The target is a truncated long-chain-fatty-acid--CoA ligase from Carboxydothermus.

Target sequence: MTPREIEDVFYEYAEVLDVAVVGINEPLATENAVAFVVLKDKAYVEKLLEFCRTKLPPRYIPKKIIPVDFIPKTKTGKVLFGELKEKAI

Starting nanobody, numbered sequentially along the chain: QVQLQESGGGLVQPGGSLRLSCAASGSGGTFLMSGWYRQTPGNQRELVATIKANGATVYADSLKGRFTISRENAENTVYLQMNSLKPEDTAIYYCKYLLREPDGERNHYWGQGTQVTVSS

Folding the sequences together gives this model.
């Protein structure tokens, strides 16, 4: 299961406005993933985690779900994964 | 090359209604999410409403049920029905699309904005 497939599951949750999943410190990044999410209301982080438990195998549930105000992107709209990986540490 | 065509803005009296539309063209990508944001001078864009491919919707709390987002899948068009409009709803309204492109990348697309002015 890839980080992009995990992101698609996050997008099924109504309160998710944007998401980026990054792997850290592992060759198989999806098993040690960190999710950065833009939520309509940051109070929904715990409910989002509960939603993930119903949709993802336990080993693919991100280790952290980090609520942020925005996901950094290039001028053309591509996610700046390098910046996010630094914040995941 | 996705292009967004926004329409339906304009001048309306307080208590009136408008229906905004945003049509996407030129996309080979798969629809993931769309929505509307608004911006006043000197402020950041703020959420108005979103709609997901599965039909799930979210609204900003300040709208108090006055706005309804909907999607016409066959025409790749998203609508915002705005009722009981107030002067504080005056803003530039931007539509946004999130698509999964054929290469697997997710791209965010913004419209150019449409002015909504609520004034007597």
């Amino acid at each position: 299961m890839t980080p992009r497939e995990i992101e698609d599951v996050f997008y099924e949750y109504a309160e998710v406005l944007d998401v980026a999943v990054v792997g850290i410190n592992e060759p198989l990044a999806t098993e040690n993933a960190v999710a950065f999410v833009v939520l309509k209301d940051k109070a929904y982080v715990e409910k989002l985690l509960e939603f993930c438990r119903t949709k993802l195998p336990p080993r693919y549930i991100p280790k952290k779900i980090i609520p942020v105000d925005f996901i950094p992107k290039t001028k053309t709209g591509k996610v700046l994964f390098g910046e996010l990986k630094e914040k995941a540490i | 090359q996705v292009q967004l065509q926004e329409s339906g803005g304009g001048l309306v009296q307080p208590g009136g209604s408008l229906r905004l539309s945003c049509a996407a063209s030129g996309s080979g990508g798969t629809f993931l999410m769309s929505g509307w944001y608004r911006q006043t001078p000197g402020n950041q864009r703020e959420l108005v409403a979103t709609i997901k491919a599965n039909g799930a919707t979210v609204y900003a709390d300040s709208l108090k049920g006055r706005f309804t987002i909907s999607r016409e899948n066959a025409e790749n068009t998203v609508y915002l029905q705005m009722n009981s409009l107030k002067p504080e709803d005056t803003a530039i309204y931007y539509c946004k699309y999130l698509l999964r492109e054929p290469d697997g990348e997710r791209n965010h697309y913004w419209g150019q904005g449409t002015q909504v002015t609520v004034s007597s």

All structures and binding outcomes here are computed, and none has been checked by experiment.

The first step makes four swaps in the binder: G to L at position 29, V to F at 58, E to S at 105 and R to K at 106. G29, in CDR1, has no steady contact, while V58, in CDR2, rests on the target's A14, E15 and K40. In CDR3, E105 forms a salt bridge with target K78. R106 forms one with target E7, lies against Y11, hydrogen-bonds to the V19 backbone and sits near the like-charged R4. Computed against the starting design, our reference, the set is strongly negative for binding. No reliable bound arrangement emerges, and the blame cannot be divided among the swaps.

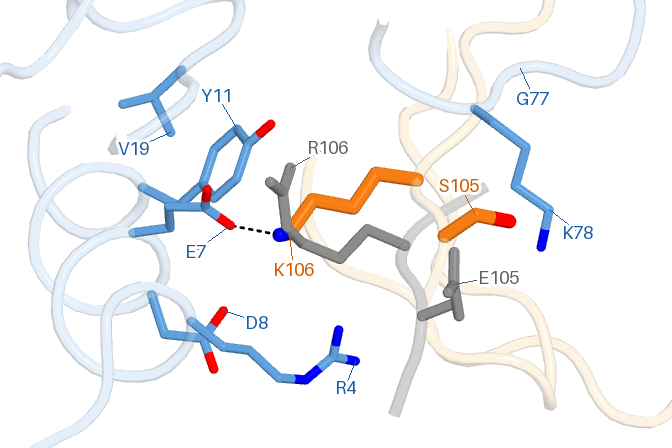
R to K at 106 and E to S at 105 near target E7, Y11 and K78, with old side chains gray, new ones orange and target residues blue. Throughout, dashed lines are the polar contacts of just the one model drawn; the description keeps to bonds found in a majority of the models.

Next comes N to M at position 107, a CDR3 residue that only grazes target K78. This swap likely leaves complex formation unaffected, so the reference stays. M107 settles against the target's G77 and K78, but binder K52 stops packing on target Y11, and the two changes may cancel.

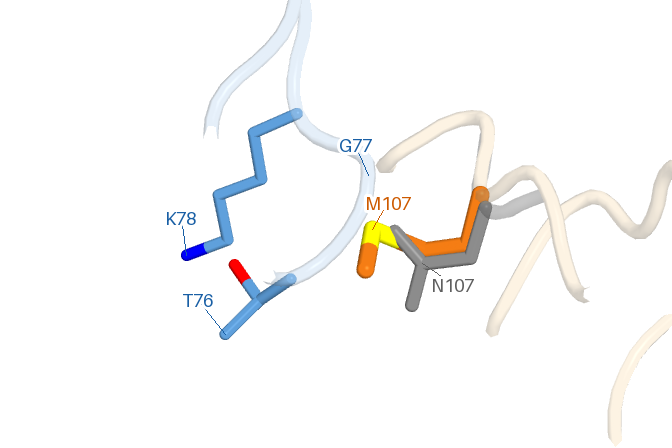
N to M at 107 beside target T76, G77 and K78.

The following step pairs V to R at position 58 with R to E at 106, replacing the valine on target A14, E15 and K40 and the arginine paired with target E7. The pair is expected to weaken binding greatly, and the reference stands. The model finds no convincing complex. Repulsion is a plausible cause, since the binder now offers a positive charge to target K40 and a negative one to E7.

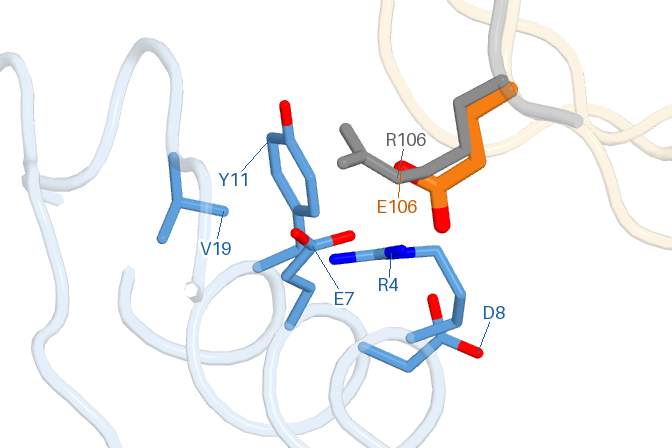
R to E at 106, overlaid on the reference pose near target R4, E7 and Y11.

Now K goes to A at position 52 and H to W at 108. K52, in CDR2, packs on target Y11 and hydrogen-bonds to the backbones of Y11, Y13 and V16, while H108, in CDR3, leans on target K73. Under these swaps the predicted interface becomes stronger, and this design becomes the reference. A52 lies against target E12, and W108 brushes L17 and K73. Elsewhere, binder L32 gains target D8 and Y11, and binder T50 hydrogen-bonds to the target's A14 backbone. Binder A56 loosens from A14, and R106 eases away from R4 and stops packing on E7. The gain may come from this resettling more than from either new side chain.

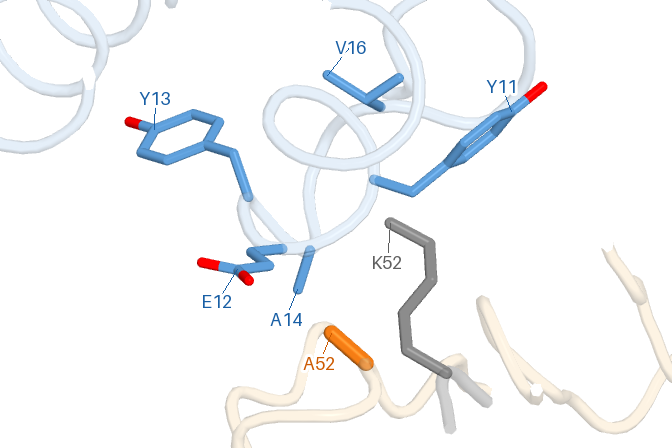
K to A at 52 beside target Y11, E12, Y13 and V16.

The next swap is L to F at position 99, a CDR3 residue with no lasting target contact. Computed against the reference, it is positive for binding and is carried forward. F99 makes no steady contact either, but its neighbor R100 now packs on target D8. The ring may help by shaping the binder's loop, though the contacts cannot establish that.

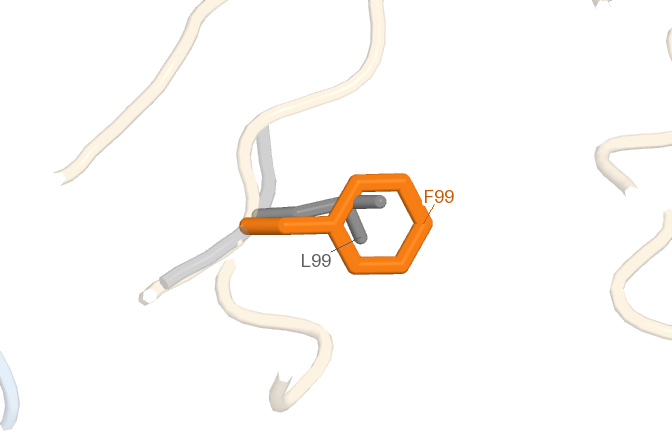
L to F at 99, with no target residue close enough to be drawn.

In CDR2, A goes to P at position 52, which touches target E12, and V to L at 58, on target A14, E15 and K40. Together they likely leave complex formation unchanged, and neither is kept. Both new residues retain the old partners, although binder T50 loses its hydrogen bond. These nonpolar replacements seem to fit without adding anything.

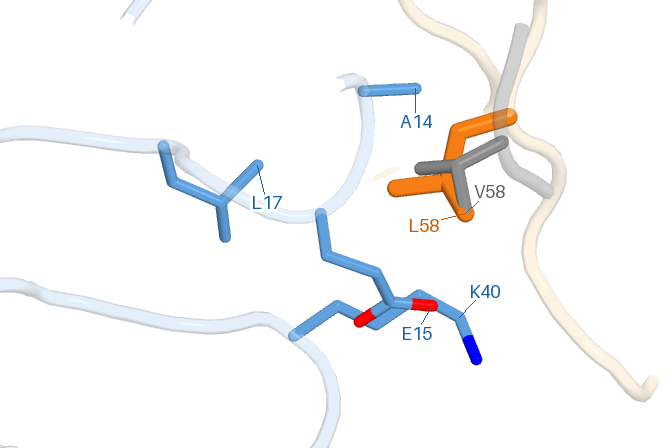
V to L at 58 near target A14, E15, L17 and K40.

Another step combines L to R at position 32, V to H at 58, L to V at 98 and R to L at 106. L32, in CDR1, covers target D8 and Y11, V58 sits on A14, E15 and K40, and L98, in CDR3, also lies on Y11. R106 by now pairs with target E7 and D18, hydrogen-bonds to Y11 and the V19 backbone, and sits near K73. The combination is expected to weaken binding severely and is dropped. No dependable pose is found. Disturbing both leucines on the target's Y11 ring may be costly, but no swap is tested alone.

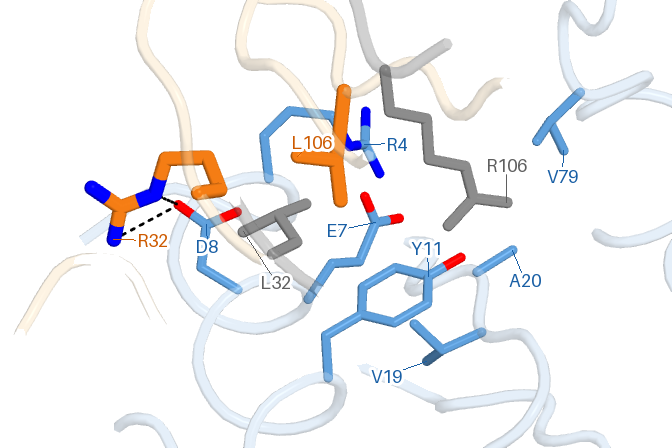
R to L at 106 and L to R at 32 around target E7, D8 and Y11.

Two CDR3 charges are then reversed: R to E at position 100 and E to K at 105. R100 forms salt bridges with E7 and D8 on the target helix, and packs on R4 and hydrogen-bonds to its backbone despite their like charges. E105 now just reaches target K78. Under these reversals the predicted interface becomes much weaker, so the reference holds. The binder finds no trustworthy placement, probably because acid now faces acid and lysine faces lysine.

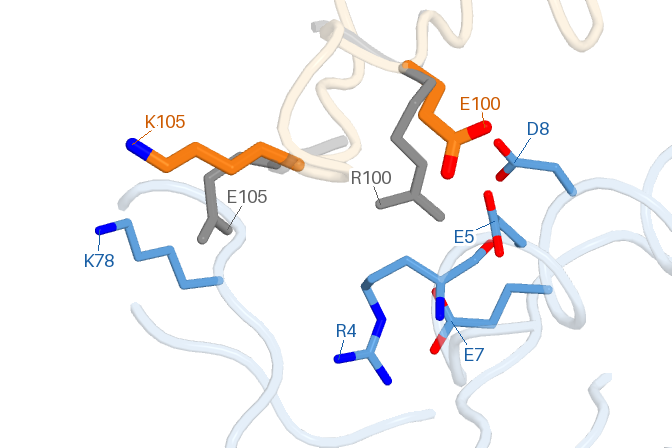
R to E at 100 and E to K at 105, overlaid on the reference pose near target E7, D8 and K78.

Back in CDR2, V goes to A at position 58 and Y to M at 59. V58 contacts target A14, E15 and K40, and the backbone of Y59 hydrogen-bonds to K40. Computed against the reference, the pair is positive for binding and replaces it. A58 keeps A14 and K40, while M59 only skims K40. A smaller residue at 58 may sit more easily against this target loop, but the contacts offer no clear explanation.

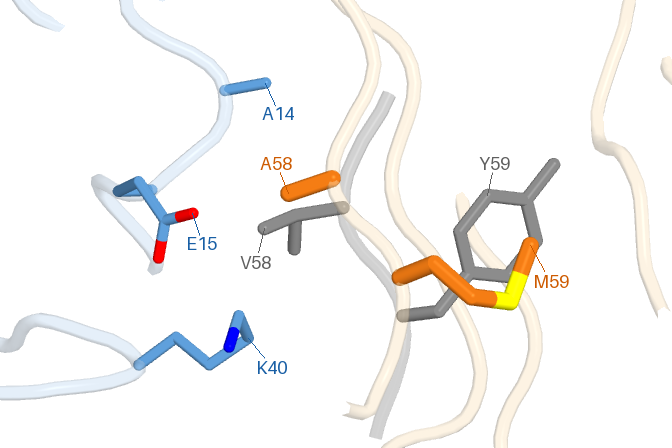
V to A at 58 and Y to M at 59 beside target A14, E15 and K40.

The next step rewrites a stretch of CDR3: E to D at position 105, R to A at 106, N to L at 107 and W to H at 108. E105 grazes target K78, N107 has no steady partner, and W108 rests on target Y11 and L17. R106 holds its polar network with target E7, Y11, D18 and V19, close to the like-charged K73. The rewrite likely favors complex formation, and all four swaps enter the reference. D105 packs on K78 and forms a salt bridge with it, A106 brushes target G77, L107 lies against G77, and H108 hydrogen-bonds to D18 and K73. The well-connected arginine thus proves replaceable in this setting. Removing it may free D18 and K73 for the histidine, though the credit belongs to the group.

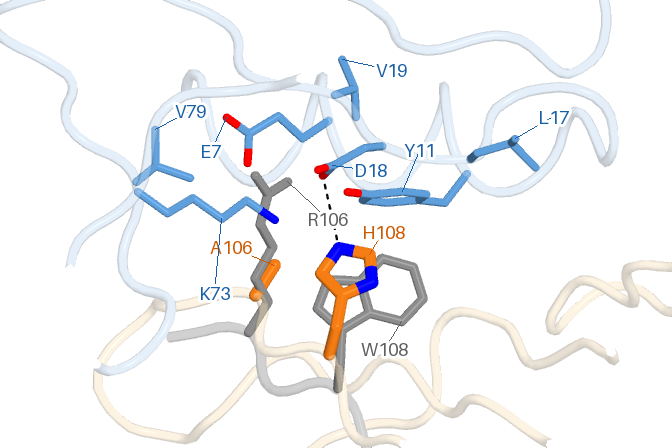
R to A at 106 and W to H at 108 near target E7, Y11, D18 and K73.

Then come L to S at position 32, A to P at 52, D to A at 103 and L to Y at 107. L32 lies on target D8 and Y11, A52 on E12 and L107 on G77, while D103, in CDR3, is at the fringe of K78. These swaps are expected to weaken binding sharply and are discarded. No credible complex forms. Proline at 52 was tolerated earlier, so suspicion falls more on the others, perhaps on serine's inability to cover target Y11.

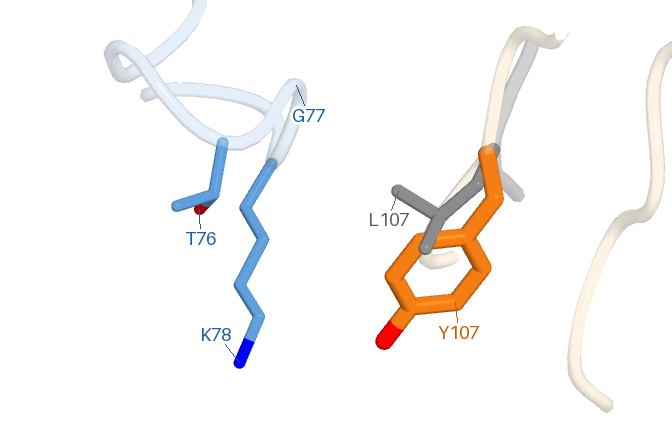
L to Y at 107, overlaid on the reference pose by target T76, G77 and K78.

Two side chains are enlarged next: A to L at position 52, against target E12, and L to Y at 98, against target Y11. Under this pair the predicted interface becomes far weaker, and the reference is unchanged. There is no reliable pose to inspect. Crowding at the target helix is possible, although position 52 has housed a long lysine, so size alone would not explain trouble there.

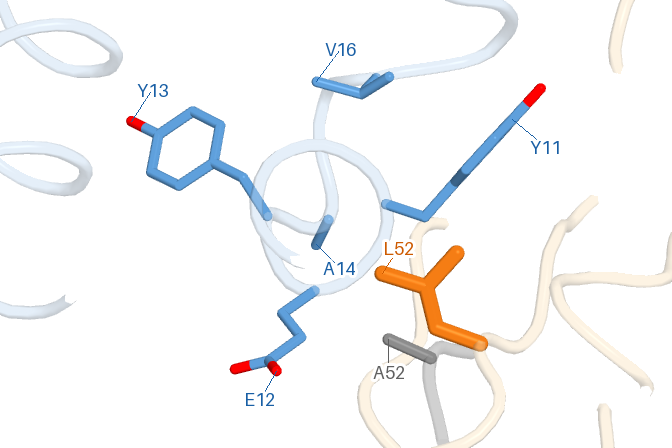
A to L at 52 near target Y11, E12 and A14.

The following step takes L to I at position 32, which covers target D8 and Y11, and H to Y at 108, which hydrogen-bonds to target D18 and K73. Computed against the reference, the pair is strongly negative for binding and is set aside. I32 keeps Y11 but loses D8. Y108 packs on D18 and hydrogen-bonds to the target's L17 backbone, giving up both of the histidine's bonds. Either loss could matter, even though both swaps look conservative.

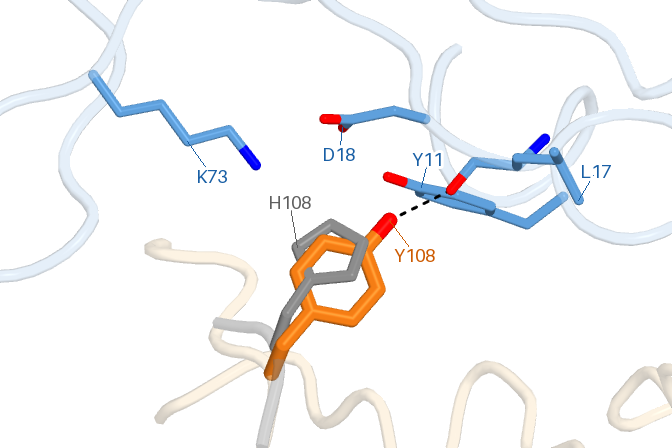
H to Y at 108 among target Y11, L17, D18 and K73.

A single swap follows, D to N at position 103, where the aspartate makes only glancing contact with target K78. It likely leaves complex formation unaffected and is not adopted. N103 has no steady contact, suggesting that this peripheral charge contributes little.

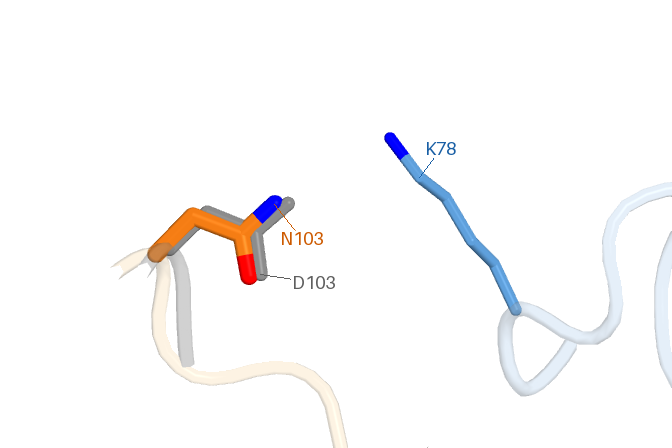
D to N at 103 near target K78.

Now A goes back to K at position 52, beside target E12, and D goes to S at 105, the salt-bridge partner of target K78. The pair is expected to leave binding about as is, so the reference remains. K52 recovers its hydrogen bonds to the target backbone at Y11, Y13 and V16, and binder M33 and A56 pack on target L17 and A14. However, S105 touches K78 without a salt bridge, binder T50 loses its hydrogen bond, and binder K64 nears the like-charged target K40. Gains and losses appear to balance.

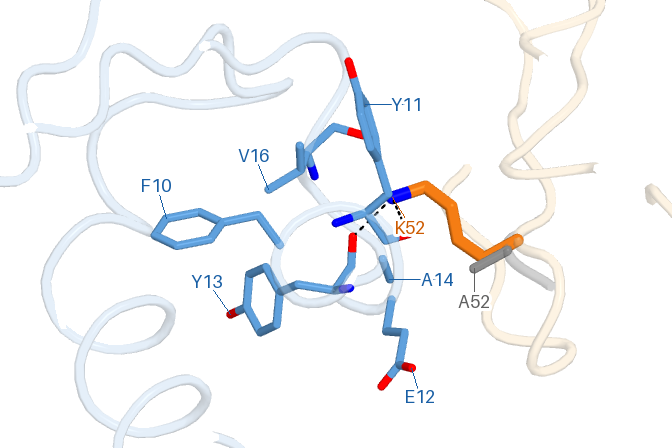
A to K at 52 beside target Y11, Y13, A14 and V16.

Another step joins M to S at position 59, which skims target K40, with L to M at 107, which lies on target G77. Under these swaps the predicted interface becomes neither stronger nor weaker, and they are not retained. Both contacts persist, and binder D103 gains a salt bridge with target K78 to no evident benefit. Methionine seems to cover the glycine about as well as leucine does.

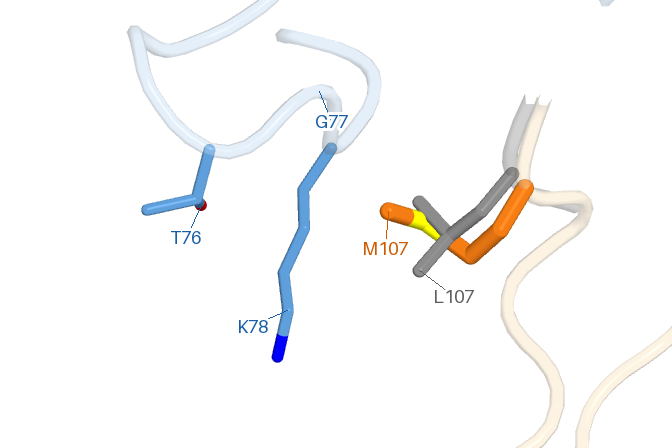
L to M at 107 beside target T76, G77 and K78.

In CDR2, A goes to K at position 56, which lightly touches target E12 and A14. Computed against the reference, the swap is flat for binding and is left out. K56 makes the same faint contacts and forms no salt bridge with E12, so a nearby opposite charge is apparently not enough.

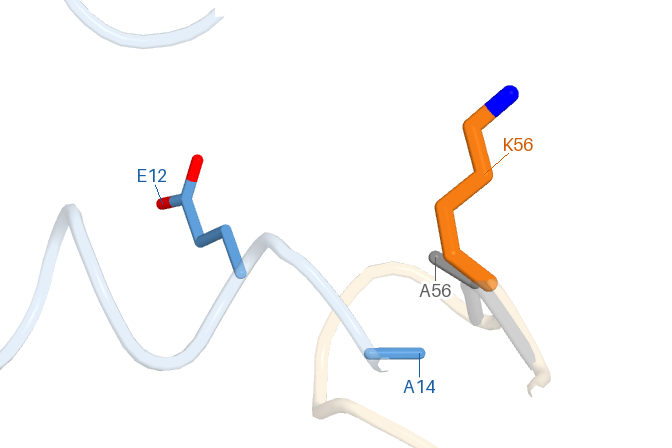
A to K at 56 near target E12 and A14.

The best design overall is the reference produced by the rewrite of positions 105 to 108. It has a confidently modelled interface and is predicted to bind far better than the start, from which it differs by A52, A58, M59, F99, D105, A106 and L107.

Final sequence: QVQLQESGGGLVQPGGSLRLSCAASGSGGTFLMSGWYRQTPGNQRELVATIAANGATAMADSLKGRFTISRENAENTVYLQMNSLKPEDTAIYYCKYLFREPDGDALHYWGQGTQVTVSS

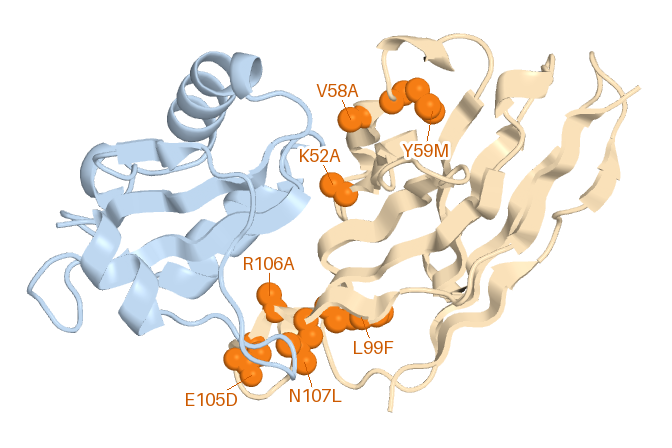
The whole final complex, with the target pale blue, the binder pale orange and side chains that differ from the start as orange spheres.

The predictions favor a binder that surrounds Y11 on the target helix with nonpolar side chains, here L32, M33 and L98, and meets the acidic E7 and D8 with a positive one, R100. Along the target's A14 to L17 stretch and K40, they favor a small nonpolar residue at binder position 58, supported by a hydrogen bond from T50 and by framework L47 and D61, the latter pairing with K40. Binder A52 and N54 rest on target E12. In CDR3, the favored combination is histidine at 108 for target D18 and K73, leucine or methionine at 107 over target G77, aspartate at 105 facing target K78, and alanine at 106. Phenylalanine at 99 appears to help indirectly, while positions 56, 59 and 103 seem tolerant.

The predictions argue against placing like charges opposite target E7, D8, K40 or K78, replacing binder L32 or L98, putting an aromatic or charged residue at 58, and using tyrosine at 107 or 108. Each of these warnings rests on swaps made in combination, so none is established for a single residue.